# Tuning a nanobody against a carrier domain

The target is a carrier domain-containing protein from Nitrobacteraceae: MQGTDATVQNKILALVESILAQNAMPGGVKPDTRLADAGLTSMEMVNLMLGVEALFDMTLPQSDITPENFMSVETIERLVLSRLQKQAA

The starting nanobody, numbered sequentially rather than by an antibody scheme, is: EVQLVESGGGLVQPGGSLRLSCAASGRTLSDFDTAWYRQAPGKGRELVAGIDTGGSTKYADSVKGRFTISRDNAKNTLYLQMNSLRPEDTAVYYCAASEPLADDSGRYGYAVYVYWGQGTLVTVSS

Backbone model:
Amino acid sequence: MQGTDATVQNKILALVESILAQNAMPGGVKPDTRLADAGLTSMEMVNLMLGVEALFDMTLPQSDITPENFMSVETIERLVLSRLQKQAA
Amino acid sequence: EVQLVESGGGLVQPGGSLRLSCAASGRTLSDFDTAWYRQAPGKGRELVAGIDTGGSTKYADSVKGRFTISRDNAKNTLYLQMNSLRPEDTAVYYCAASEPLADDSGRYGYAVYVYWGQGTLVTVSS
């Protein structure tokens, strides 16, 4: 793994799976699955964003909420890790 | 741009009721997925109730049967009727309106733009 913590990715996967389950949607998302293909709406994406903030005790400015950053679990993981590195530095 | 202003919060005894209002200006709320979120001290914001552009509603399990979300398009206002209030409902309640954010090529990804109100405090205390 390119320096990523498997716990971080697994937490984000679990969050996405939880949101899908709450909306009676199929699970089985992989880290590189495009979340557009999983059927999340804008309301579910707000919930995902807020869930990430709560899981990792961070605040994500609107400038971080981009299609590129929220395309998949893997890209969200990279955003989180980038923010955690800035906090630790 | 849309501006959201919440009102109707206050102090209420357990078992009581409050009705929250979220008045919107600038744009029509029916163009957005709209929701009430709440944030208790030391916790993140959590969904309470939402209503999408098509009018479909959803509720957090903790509030089902007690809270009702509604939207009055003529008044451009989102409401939350809260009945059978409990101390654990104590929080700042936020109105939110969200829409998909397009990328540089005009495709909608899974980013959203979220407009938030300032919040209204609900305290449920015996």

All structures and binding effects described here are computed predictions, not laboratory measurements.

## The binder's loops and the helix around target Ser42

Round 1 makes the substitution Gly54→Asp in the binder's CDR2, where glycine has no lasting contact with the target. The variant's engagement with the target is expected to remain steady. The aspartate finds no partner either, which probably explains why its charge matters so little. The starting design remains the parent sequence, the best so far and the basis for the next round.

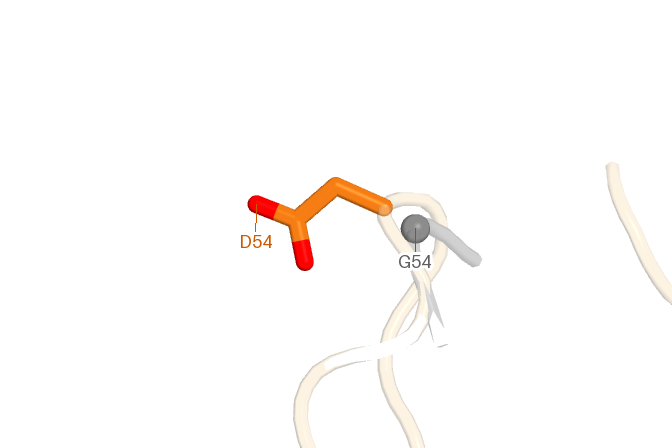
Gly54→Asp, with the old side chain in gray and the new in orange; target residues, blue in close-ups, are too distant to appear here. Throughout, dashed lines are the polar contacts of just the one model drawn; the text follows the consensus of the predictions, so the two can differ.

Round 2 pairs Ser98→Arg with Glu99→Arg in CDR3. Ser98 hydrogen-bonds to target Ser42, which Glu99 only grazes. The pair is predicted to weaken binding and is dropped. The variant cannot be placed reliably on the target, so its contacts are unknown, but a long, charged arginine may fit poorly in the space that Ser98 occupies.

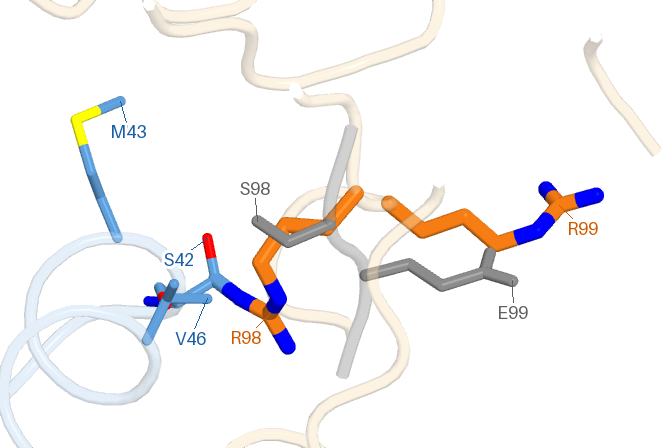
Ser98→Arg and Glu99→Arg beside target Ser42, Met43 and Val46.

Round 3 tries Ile51→Met in CDR2, where isoleucine just brushes target Met43. This yields a binder expected to grip the target about as firmly as the parent sequence. Methionine makes the same faint contact, so exchanging these hydrophobic side chains seems to change little. Ile51 stays.

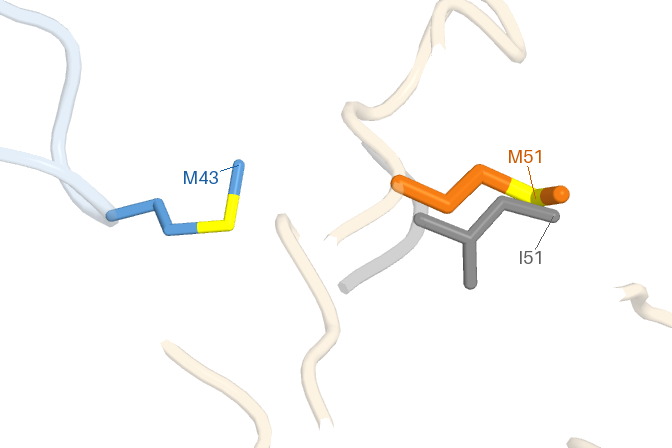
Ile51→Met beside target Met43.

Round 4 combines Tyr110→Arg and Val114→Tyr in CDR3. Tyr110 lies against target Ala36 and Met45, and Val114 against target Val46. After these substitutions, the binder is predicted to bind more loosely, and neither is kept. No dependable arrangement emerges. Both original residues meet nonpolar side chains, which may accept neither a charge nor a bulky ring in place of a compact valine.

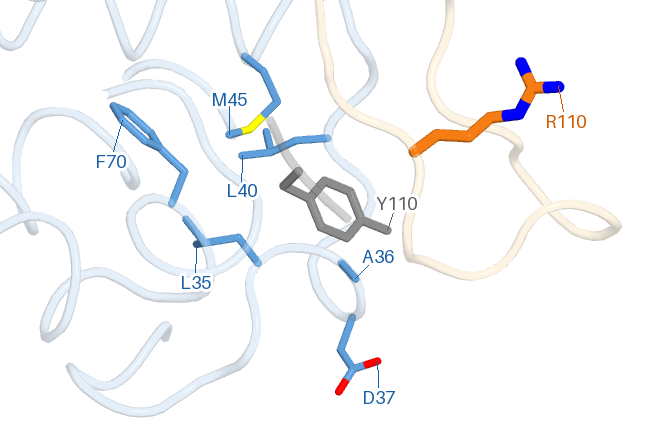
Tyr110→Arg, overlaid on the parent's pose, with target residues including Ala36, Asp37, Met45 and Phe70.

Round 5 makes Thr34→Met in CDR1 with Gly109→Met and Val114→Thr in CDR3. Thr34 skims target Met43, Gly109 has no regular partner, and Val114 meets target Val46. Introduced into the binder, the three give a compromised predicted affinity and are discarded. The bound geometry is uncertain. Threonine has nearly valine's shape but could put a hydroxyl into a hydrophobic contact, although either methionine might also be responsible.

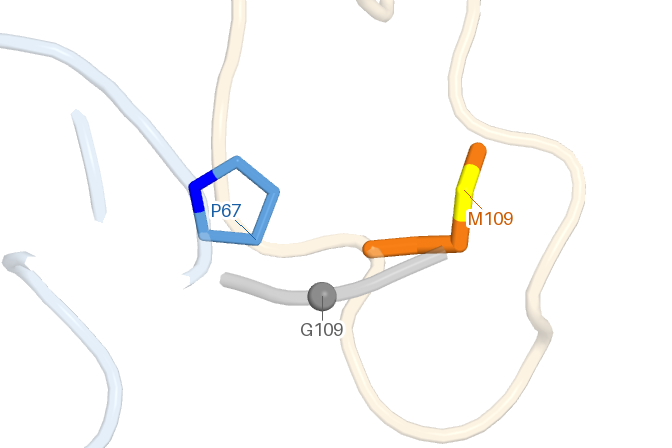
Gly109→Met near target Pro67.

## Polar contacts at target Asn23, Ser42 and Glu44

Round 6 brings together Asp33→Ser, Lys58→Asn and Ser98→Asn. Asp33 and Ser98 hydrogen-bond to target Ser42, and Asp33 also touches target Met43 and bonds to its backbone. Lys58, in CDR2, lies along that methionine, hydrogen-bonds to target Asn23 and forms a salt bridge with target Glu44.

After these substitutions, the computed affinity for the target is lower, so the parent sequence stands. The new contacts cannot be assigned. All the replacements are polar, which suggests that polarity alone is not enough: hydrogen bonds depend on reach and direction, and a salt bridge needs charge.

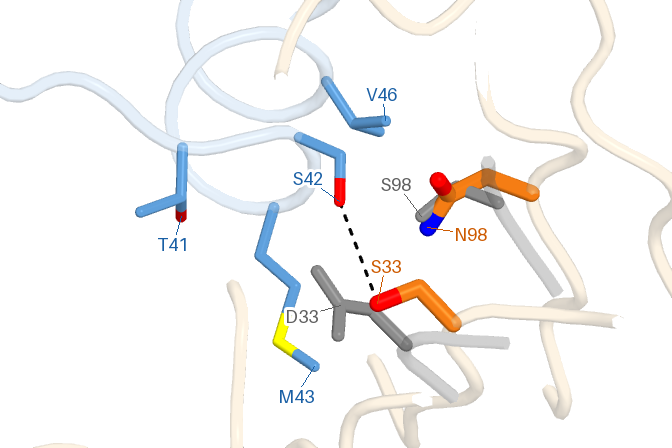
Asp33→Ser and Ser98→Asn with target Thr41, Ser42, Met43 and Val46.

Round 7 couples Lys58→His with Ala111→Thr. Lys58 reaches target Asn23, Met43 and Glu44, while Ala111 in CDR3 rests on the target loop at Thr66 and Pro67. The variant's modelled engagement with the target fades, and it is set aside. Its placement is unclear, but histidine, shorter and mostly neutral, would probably forfeit the salt bridge, and threonine may crowd the loop.

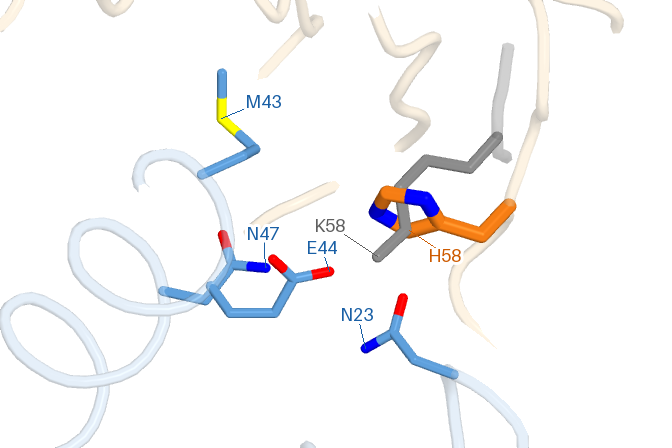
Lys58→His among target Asn23, Met43, Glu44 and Asn47.

## The helix face from target Ser42 to Met49

Round 8 introduces Ile51→Leu, Ser98→Gln and Val114→His. Ile51 grazes target Met43, Ser98 bonds to target Ser42, and Val114 leans on target Val46. The set weakens modelled binding and is not retained. With no trustworthy structure, one can only infer that larger polar groups at binder positions 98 and 114 may suit this largely nonpolar face poorly.

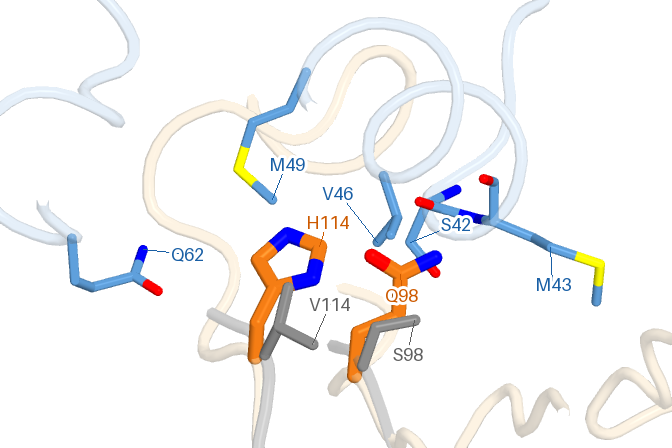
Val114→His and Ser98→Gln, overlaid on the parent's pose, with target Ser42, Met43, Val46, Met49 and Gln62.

Round 9 alters CDR3 with Ala111→Asn, Val112→Ile and Val114→Met. Ala111 touches target Thr66 and Pro67, and Val114 touches target Val46. Val112 sits against target Ser42 and Met45 and makes a backbone hydrogen bond to target Gln62. The changes yield a binder predicted to grip less firmly than the parent sequence, which is kept. No clear binding mode appears. Each replacement is larger than the original, so crowding is plausible.

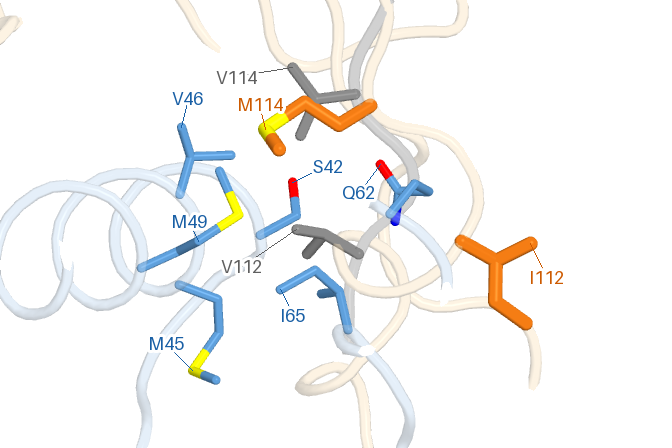
Val112→Ile and Val114→Met, overlaid on the parent's pose, with target residues including Met45, Val46 and Met49.

Round 10 tests Ile51→Ser with Val114→Glu, replacing residues that brush target Met43 and rest on target Val46, respectively. After this pair, the binder is expected to bind far more loosely, and both are dropped. The complex is too uncertain to inspect, but burying a carboxylate against valine would be costly. Every variant at position 114 has fared worse, though always with other substitutions present.

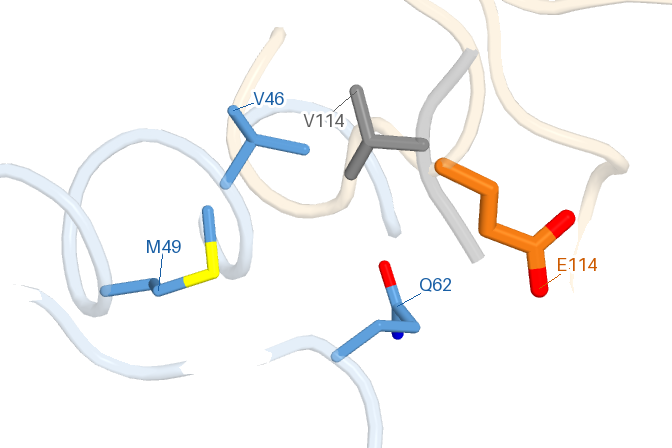
Val114→Glu, overlaid on the parent's pose, near target Val46, Met49 and Gln62.

Round 11 makes Ser98→Ile alone, removing the hydroxyl that can bond to target Ser42. Introduced into the binder, it gives an improved predicted affinity and joins the parent sequence. Ile98 nestles against target Ser42, Met43 and Val46, while binder Asp33 loses both its hydrogen bond and its packing with target Met43. The added nonpolar contact apparently outweighs those losses. Arginine, asparagine and glutamine also enlarge this position, but appear only in poorer variants, so hydrophobic character probably matters more than size.

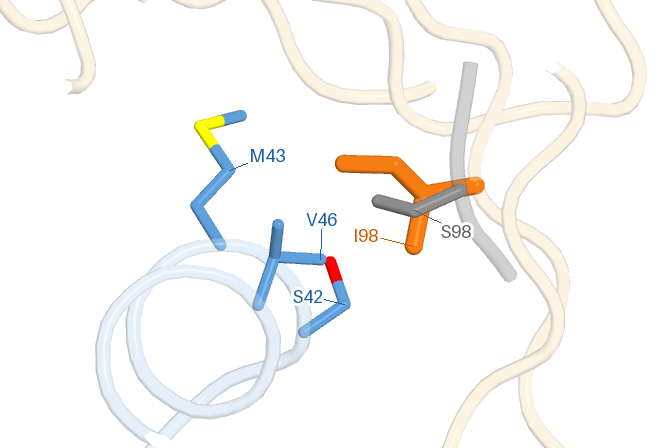
Ser98→Ile with target Ser42, Met43 and Val46.

Round 12 combines Asp33→Lys and Val112→Leu. Asp33 still hydrogen-bonds to target Ser42, and Val112 contacts target Ser42, Met45 and Met49, with a backbone bond to target Gln62. After these substitutions, the expected affinity is far lower, and neither is carried forward. The variant has no well-defined position on the target. Reversing the charge at 33 may disrupt its hydrogen bond, and leucine, like isoleucine earlier, may be too large at 112.

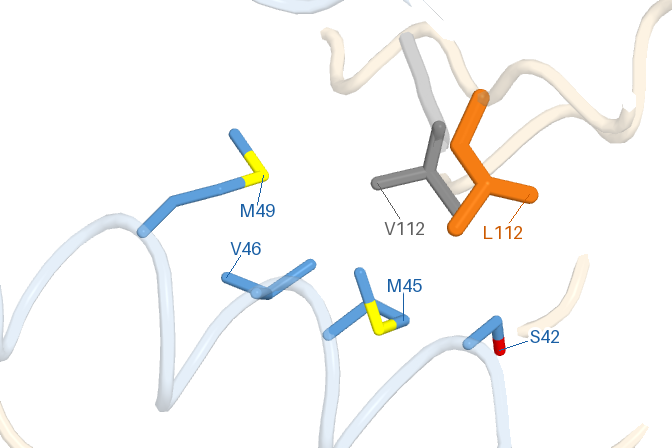
Val112→Leu, overlaid on the parent's pose, with target Ser42, Met45, Val46 and Met49.

## CDR3 and the surface around target Ala36, Met45 and Gln62

Round 13 pairs Tyr108→Gly with Tyr113→Arg. Tyr108 has no persistent target contact, while Tyr113 lies against target Gln62. The variant's engagement with the target is predicted to intensify, and both substitutions enter the parent sequence. Arg113 keeps the Gln62 contact, and Gly108 only skims target Arg34 and Ala36. These contacts do not readily explain the gain, though glycine's flexibility might help the loop settle.

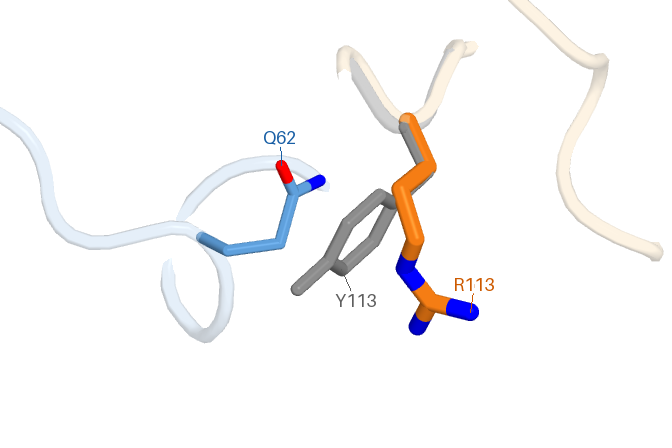
Tyr113→Arg beside target Gln62.

Round 14 makes Glu99→Arg, Pro100→Leu and Val112→Pro. The first two positions have no stable partner in the parent, whereas Val112 meets target Ser42 and Met45 and bonds through the backbone to target Gln62. The trio improves predicted binding, and this variant becomes the parent sequence.

Leu100 now covers target Ser42 and Met45, and Pro112 fits against target Met45, Val46, Met49 and Ile65. The Gln62 bond is gone, so broader hydrophobic contact may again compensate for a lost hydrogen bond, though no single substitution can take the credit. Arg99 finds no steady partner, and its acceptance here points toward Arg98 as the likelier problem in round 2.

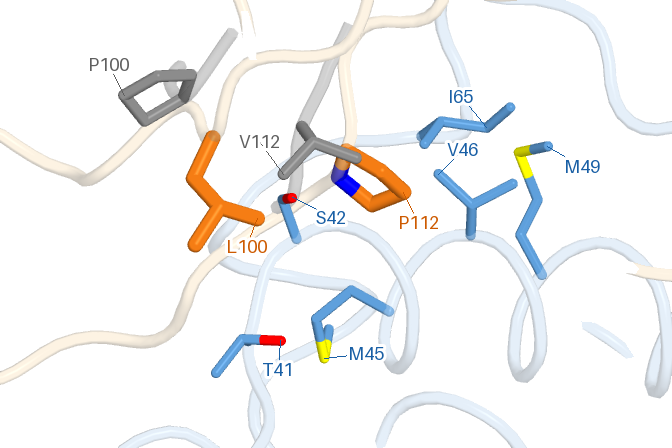
Val112→Pro and Pro100→Leu with target Thr41, Ser42, Met45, Val46, Met49 and Ile65.

Round 15 tries Tyr110→Val with Pro112→Val. Tyr110 touches target Ala36, and Pro112 spans target Met45, Val46, Met49 and Ile65. The pair yields a binder expected to hold the target less firmly than the parent sequence, and is dropped. Val110 still reaches Ala36. Val112 meets target Ser42, Met45 and Val46 but misses Met49 and Ile65, and binder Leu100 loses target Met45. Thinner coverage of this hydrophobic patch is a likely cause.

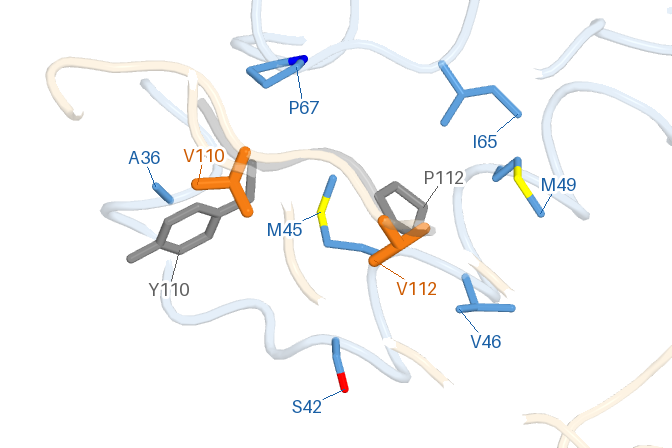
Pro112→Val and Tyr110→Val with target residues including Ala36, Met45, Met49 and Ile65.

Round 16 restores two starting residues through Ile98→Ser and Pro112→Val. Ile98 rests on target Ser42, Met43 and Val46, next to the patch under Pro112. After these reversions, the binder is predicted to bind much more loosely, so the parent sequence is unchanged.

Ser98 hydrogen-bonds to target Ser42 again, Val112 regains its backbone bond to target Gln62, and Leu100 picks up target Thr41. However, position 98 loses target Met43 and Val46, and position 112 loses target Met49 and Ile65. Packing also lapses between binder Asp33 and target Ser42, and between binder Leu101 and target Pro67. The recovered hydrogen bonds seem a poor exchange for that close fit.

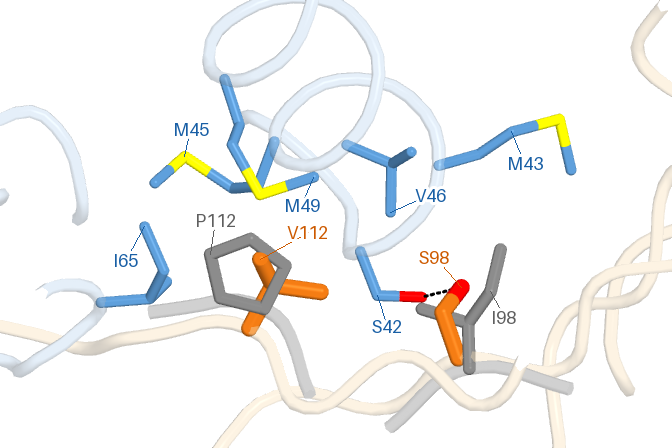
Pro112→Val and Ile98→Ser with target Ser42, Met43, Met45, Val46, Met49 and Ile65.

Round 17 combines Gly108→Asp and Pro112→Val. In the current parent, Gly108 makes a backbone hydrogen bond to target Arg34, and Pro112 covers the patch around target Met49. Introduced into the binder, the pair gives a reduced computed affinity and is not kept. Asp108 only grazes Arg34, forming no salt bridge despite their opposite charges. Val112 recovers the bond to target Gln62 but again misses target Met49 and Ile65, and Leu100 slips off target Met45. All three variants that remove Pro112 fare worse, which supports a role for proline without isolating it.

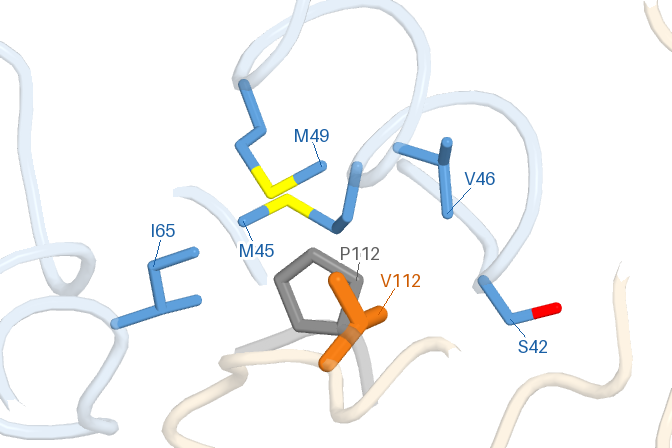
Pro112→Val with target Ser42, Met45, Val46, Met49 and Ile65.

## The interface as a whole

The best design comes from round 14 and carries Ser98→Ile, Glu99→Arg, Pro100→Leu, Tyr108→Gly, Val112→Pro and Tyr113→Arg. Its interface is modelled with confidence, and it is predicted to bind far better than the starting nanobody.

Its sequence is: EVQLVESGGGLVQPGGSLRLSCAASGRTLSDFDTAWYRQAPGKGRELVAGIDTGGSTKYADSVKGRFTISRDNAKNTLYLQMNSLRPEDTAVYYCAAIRLLADDSGRGGYAPRVYWGQGTLVTVSS

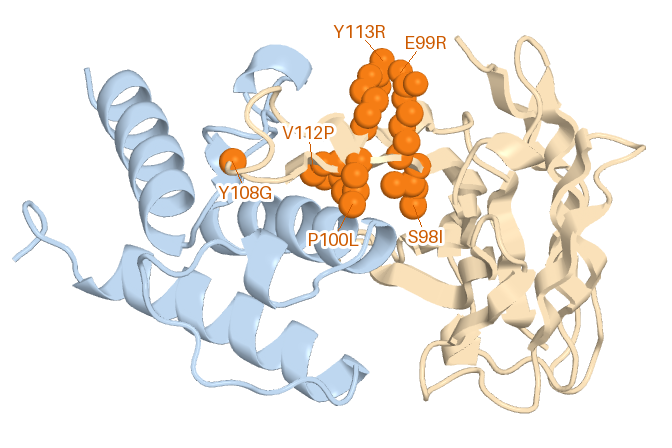
The final complex, with the target in pale blue, the binder in pale orange and side chains that differ from the start as orange spheres.

The predictions favor a CDR3 that covers target Met43, Met45, Val46, Met49 and Ile65 with closely fitting nonpolar side chains. Binder Ile98 has the clearest support, because it is tested alone. Leu100, Pro112 and a compact Val114 draw their support from combined substitutions, as do Gly108 and Arg113 beside target Arg34 and Gln62, and a small Ala111 against the target loop at Pro67.

Around this core, the predictions favor keeping binder Asp33 for its hydrogen bond to target Ser42, and a long, positive Lys58 for target Asn23 and Glu44. Framework residues Tyr37 and Trp116 cover target Val46 and Leu50, though no round tests them. The changes to avoid appear to be polar or charged groups at binder positions 98 and 114, extra bulk at 111, 112 or 114, loss of the charges at 33 and 58, and hydrogen bonds gained at the expense of hydrophobic packing.